# Editing a minibinder against pseudoazurin

The target was pseudoazurin.

Target sequence: MTLKLNRREVILAGVALLLAQPSLGQATLDIEMLNKDPDDKKRRMIFKPLIQVVQPGDTVRFVSVDKGHNTQTLEGMLPEGAEAWKSKISKDFEVTLTTPGFYGYKCTPHVSMGMAGLIIVQGEGMMGNYEAAKAVKHKSRMQKVWDAIWEQVEAEGLANS

Starting binder sequence: DFEELLEDNLEFLKTFVSDEYGVPDGKAEEAIRERVKDPEKRKELRKKYFELFYHMAEEGSEEYGYYNADELLDALIDALFEKILQ

All structures and binding outcomes here were computed, and none was checked by experiment.

## Trial 1: Phe53→Ile and Glu59→His

The variant assessed here carried Phe53→Ile and Glu59→His in binder helix 3, and its predicted binding was weaker than that of the starting design. The edits exchanged an aromatic ring for a branched hydrocarbon and removed a negative charge. Neither design could be placed reliably on the target, so contacts could not explain the loss. The start remained the parent sequence, meaning the best design so far.

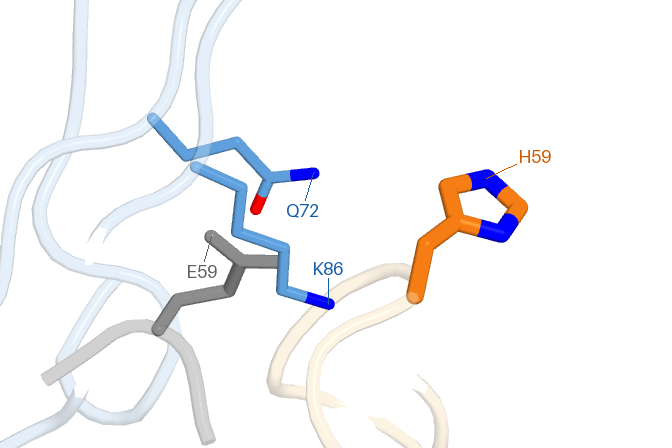
Glu59→His with the old binder laid onto the new pose, showing the old side chain in gray, the new one in orange, and target Gln72 and Lys86 in blue. In every panel, a dashed line is a polar contact in that particular model; some don't hold up in repeat predictions, and the text doesn't count them.

## Trial 2: His55→Glu

Given His55→Glu in helix 3, the binder was expected to bind about as well as the parent sequence. Its position on the target stayed uncertain with the added negative charge, and the edit was not kept.

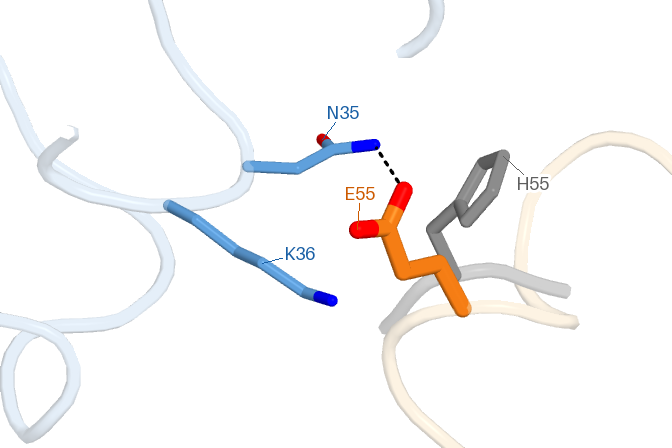
His55→Glu, shown with target Asn35 and Lys36.

## Trial 3: Phe53→Leu and Glu63→Gln

With Phe53→Leu and Glu63→Gln in helix 3, predicted binding was weaker than for the parent sequence. Position 53 stayed hydrophobic, while position 63 lost its charge. There was again no dependable model of the complex to interpret, and both edits were dropped.

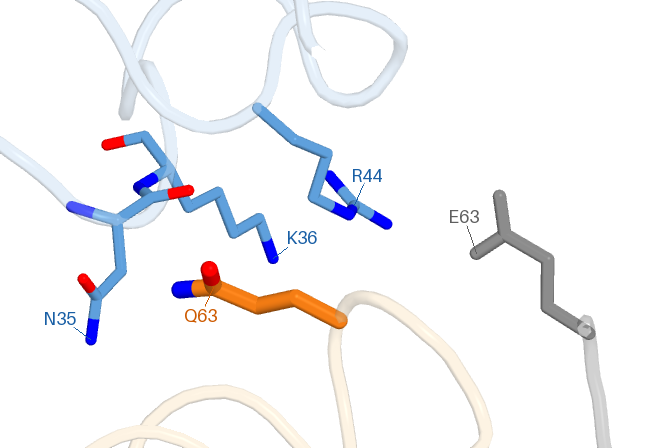
Glu63→Gln with the old binder laid onto the new pose, shown with target Asn35, Lys36 and Arg44.

## Trial 4: Met56→Glu and Glu59→Phe

On this prediction, Met56→Glu and Glu59→Phe made binding weaker than for the parent sequence. In effect, an acidic and a hydrophobic position traded places across one turn of helix 3. The binding geometry remained unresolved, leaving the cause unclear, and the parent sequence stood.

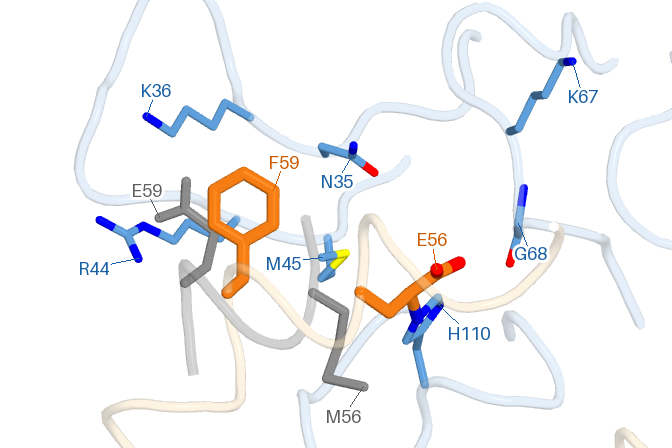
Met56→Glu and Glu59→Phe, with target residues including Asn35, Arg44, Met45 and His110.

## Trial 5: Phe12→Ala and Phe53→Gln

The predicted effect of Phe12→Ala in helix 1 and Phe53→Gln in helix 3 on binding was strongly favorable. Unlike the parent sequence, this variant settled into a defined position. Binder Ala12 rested against target Pro109, while binder Gln53 hydrogen-bonded to the backbone of that proline and to target His110.

A plausible reading is that the phenylalanines had left too little room for this target loop. Alanine allows a close approach, and glutamine offers hydrogen bonds that the isoleucine and leucine side chains tried earlier could not. The edits came together, so neither could take sole credit. Both entered the parent sequence.

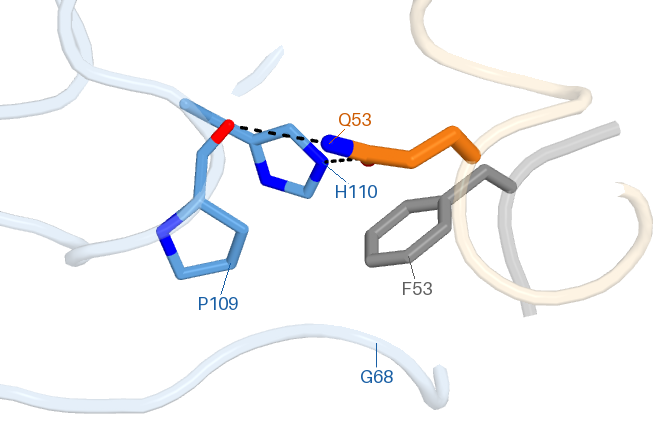
Phe53→Gln, shown with target Gly68, Pro109 and His110.

## Trial 6: Asp8→Asn

The next variant carried Asp8→Asn in helix 1, and its predicted binding was stronger than that of the parent sequence. Aspartate had lain against target Val111 and Ser112, hydrogen-bonding to the serine's backbone. Asparagine kept the Val111 contact and bonded to the serine's side chain instead. A neutral amide probably cost less to shield from water than a carboxylate of similar size. The edit was carried forward.

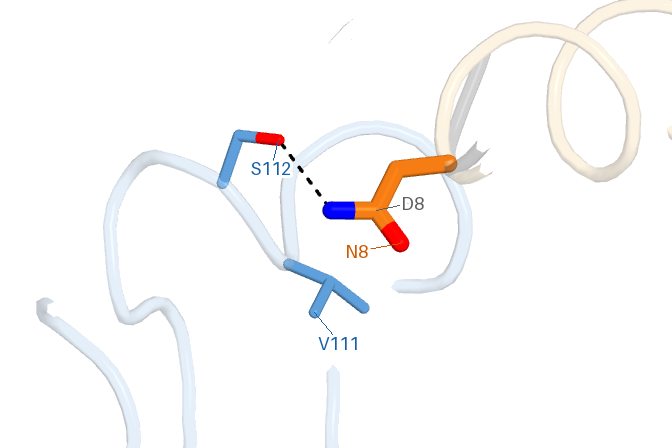
Asp8→Asn, shown with target Val111 and Ser112.

## Trial 7: Asn8→Ser

Given Asn8→Ser at the same position, the binder was expected to bind worse than the parent sequence. Serine only grazed target Val111 and Ser112, giving up the packing and hydrogen bond that asparagine had supplied, presumably because it was too short. A new salt bridge between binder Glu7 and target Lys139 evidently did not compensate, and Asn8 stayed.

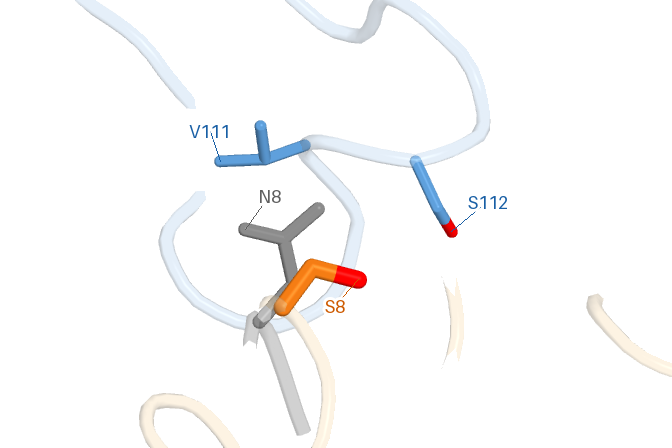
Asn8→Ser, shown with target Val111 and Ser112.

## Trial 8: Gly60→Leu

With Gly60→Leu in helix 3, modelled binding was stronger than for the parent sequence. Glycine had hardly reached target Met113, whereas leucine nestled against it. Covering that hydrophobic side chain likely helped, and leucine may also have steadied the binder, since it favors helices much more than glycine does. Leu60 joined the parent sequence.

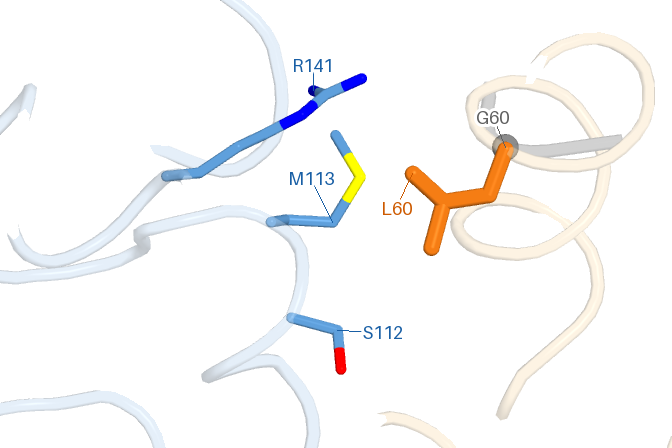
Gly60→Leu, shown with target Ser112, Met113 and Arg141.

## Trial 9: Leu5→Gln and Leu52→Ile

By this prediction, Leu5→Gln in helix 1 and Leu52→Ile in helix 3 made binding far weaker than for the parent sequence. Position 5 went from brushing target Ser112 to hydrogen-bonding with it, and position 52 still sat against target Gly68 and Ile89. Binder Asn8 gained packing against target Ser112 and binder Glu62 paired with target Arg44, but binder Glu11 lost its salt bridge to target Lys86.

These contacts did not explain so large a drop. The branching of isoleucine near the backbone or the loss of hydrophobic Leu5 might have disturbed the binder's own packing. Neither edit was kept.

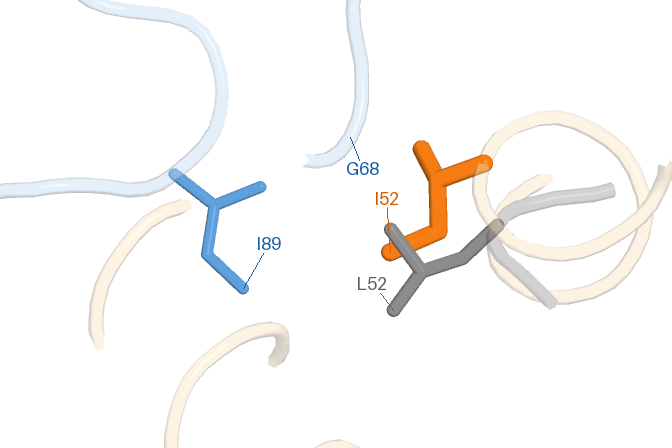
Leu52→Ile, shown with target Gly68 and Ile89.

## Trial 10: Lys47→Arg and Glu59→Phe

The computed effect of Lys47→Arg and Glu59→Phe, both in helix 3, on binding was about neutral. Position 47 made no lasting target contact in either form. Binder Glu59 had lain against target Arg44 and Met113, forming a salt bridge with the arginine. Phenylalanine lost the bridge but extended the packing to target Lys36 and Met45, which may have been an even trade. The parent sequence was unchanged.

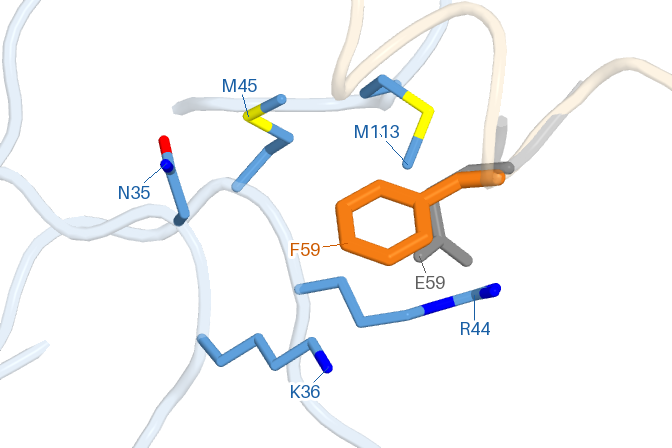
Glu59→Phe, shown with target Asn35, Lys36, Arg44, Met45 and Met113.

## Trial 11: Asp19→Leu and Glu59→Leu

This variant combined Asp19→Leu in helix 1 with Glu59→Leu in helix 3, and its predicted binding was far weaker than that of the parent sequence. Binder Leu19 touched target Lys88 and Ile89 but lacked aspartate's hydrogen bond to the Ile89 backbone. Binder Leu59 stayed against target Arg44 and Met113 without the salt bridge. Binder Glu11 also lost its bridge to target Lys86, and binder Thr15 its packing against target Ile89.

The leucines probably sacrificed polar interactions for too little extra packing, though their separate costs were unknown. Both were discarded.

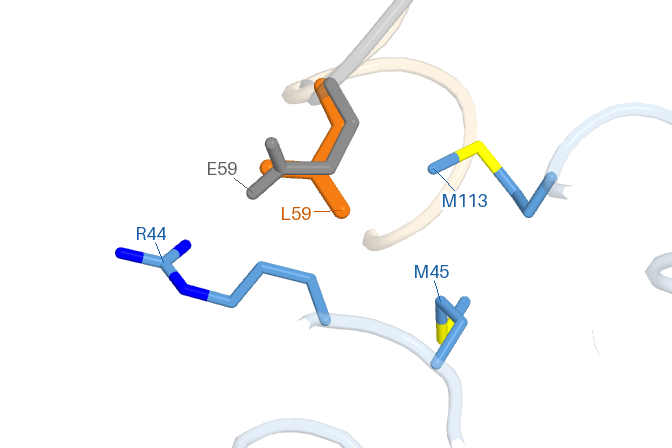
Glu59→Leu, shown with target Arg44, Met45 and Met113.

## Trial 12: Thr15→Asp

Given Thr15→Asp in helix 1, the binder was expected to bind far worse than the parent sequence. Threonine had fitted among target Lys86, Ile89 and Thr108, hydrogen-bonding to the lysine. Aspartate formed a salt bridge with that lysine and a hydrogen bond to target Asn70, but lost the Ile89 contact. Elsewhere, binder Asp19 gained a bridge to target Lys88, while binder Glu11 lost its own to target Lys86.

Placing a charge in this partly hydrophobic spot may have cost more than the new polar contacts returned. Thr15 was retained.

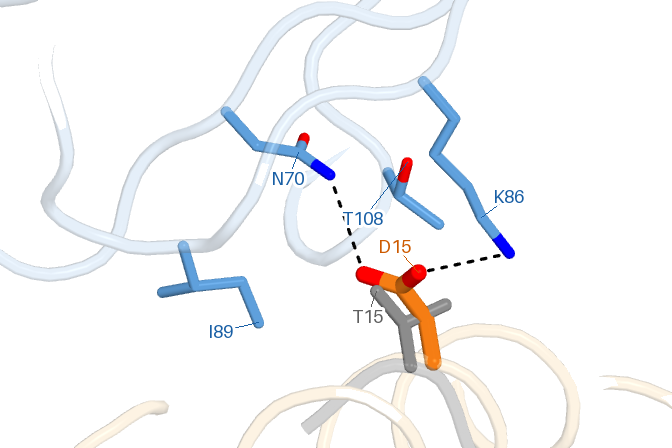
Thr15→Asp, shown with target Asn70, Lys86, Ile89 and Thr108.

## Trial 13: Asp19→Tyr and Asp25→Glu

With Asp19→Tyr in helix 1 and Asp25→Glu in helix 2, predicted binding was weaker than for the parent sequence. Tyrosine preserved the contact with target Lys88 and the hydrogen bond to the target Ile89 backbone, and added packing against target Ile89 and Lys91. Position 25 kept its salt bridge to target Lys86. The contacts offered no clear reason for the decline, and both aspartates stayed.

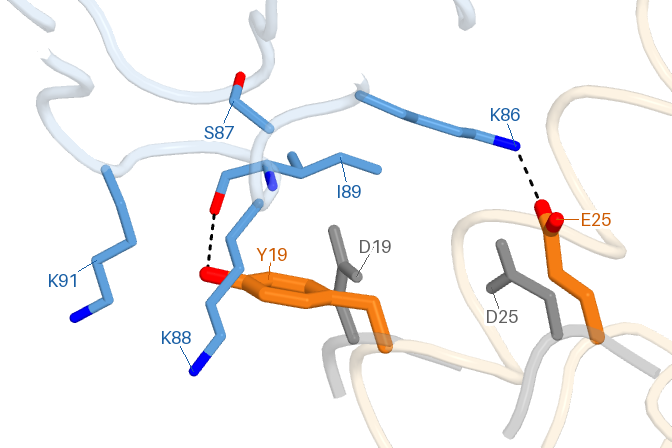
Asp19→Tyr and Asp25→Glu, shown with target Lys86, Ser87, Lys88, Ile89 and Lys91.

## Trial 14: Met56→Gln and Glu59→Asp

On this prediction, Met56→Gln and Glu59→Asp in helix 3 left binding about level with the parent sequence. Glutamine lay against target His110 and Met113 as methionine had, and aspartate preserved glutamate's packing and its salt bridge to target Arg44. Similar length at 56 and the same charge at 59 seemed sufficient, even though the bridge from binder Glu11 to target Lys86 disappeared. The edits were not adopted.

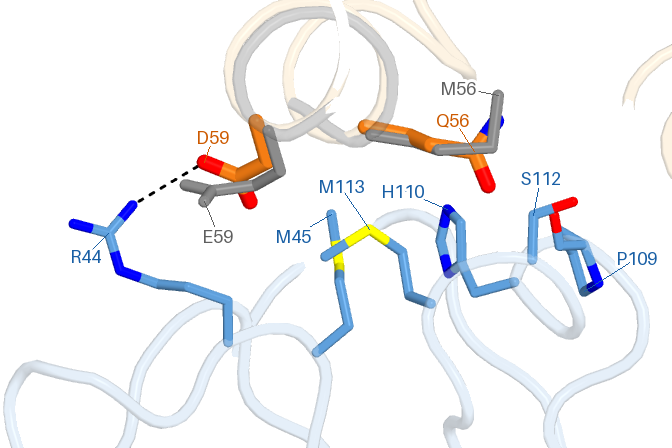
Met56→Gln and Glu59→Asp, with target residues including Arg44, His110 and Met113.

## Trial 15: Phe16→Leu

The predicted effect of Phe16→Leu in helix 1 on binding was roughly neutral. Phenylalanine had pressed against target Ile89, which leucine only skimmed. Binder Thr15 lost its packing against target Thr108, and binder Glu11 again lost its bridge to target Lys86. That bridge therefore seemed dispensable, and unlikely by itself to explain the earlier large drops. The parent sequence kept Phe16.

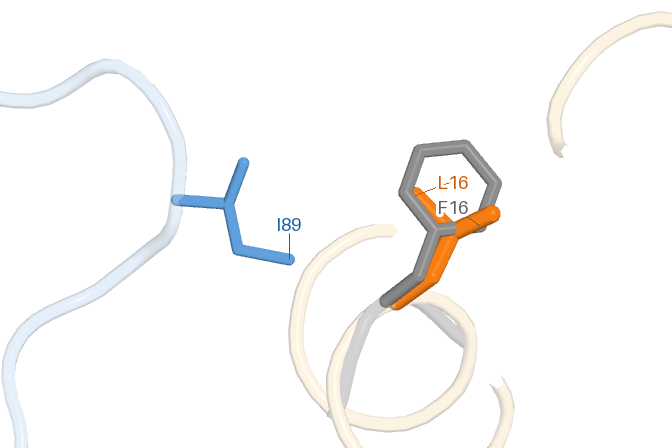
Phe16→Leu, shown with target Ile89.

## Trial 16: Leu5→Thr

The variant assessed here carried Leu5→Thr in helix 1, and its predicted binding was weaker than that of the parent sequence. Threonine turned a glancing contact with target Ser112 into a hydrogen bond, and binder His55 gained packing against target Met45. These gains did not explain the result. Both variants with a polar residue at 5 had fared worse, so leucine may have supported the binder's own fold. The edit was dropped.

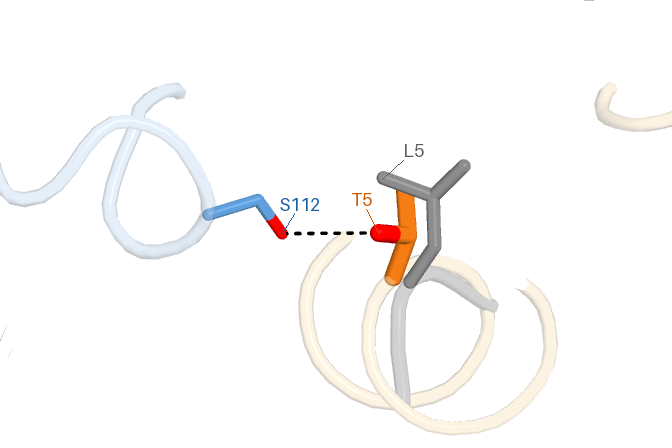
Leu5→Thr, shown with target Ser112.

## The best design and what the target favored

The best design came from trial 8 and carried Asp8→Asn, Phe12→Ala, Phe53→Gln and Gly60→Leu. It had a confidently modelled interface and was predicted to bind far better than the start.

Final binder sequence: DFEELLENNLEALKTFVSDEYGVPDGKAEEAIRERVKDPEKRKELRKKYFELQYHMAEELSEEYGYYNADELLDALIDALFEKILQ

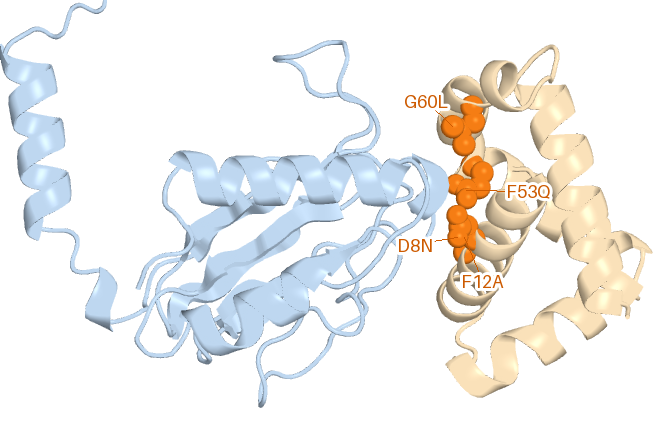
The whole final complex, with the target in pale blue, the binder in pale orange, and side chains that differ from the start as orange spheres.

The predictions favored a close fit of binder helices 1 and 3 around the target stretch from Pro109 to Met113. On the binder, that meant small Ala12 together with hydrogen-bonding Gln53, a neutral amide at 8, and hydrophobic Leu60. Around target Ile89, they favored retaining binder Thr15, Asp19 and Leu52, although only Thr15 was tested alone.

Binder Glu11 and Asp25 paired with target Lys86, binder Glu59 with target Arg44, and binder Glu63 with target Arg141, but not every bridge appeared necessary. Binder position 16 tolerated leucine, and within paired edits, 56 accepted glutamine and 59 accepted aspartate or phenylalanine.

The predictions argued against keeping phenylalanine at both binder positions 12 and 53, shortening 8 to serine, placing an acid at 15, making 5 polar, or putting leucine at both 19 and 59. They favored side chains whose size and polarity suited their surroundings, and an extra hydrogen bond or salt bridge was no guarantee of better predicted binding.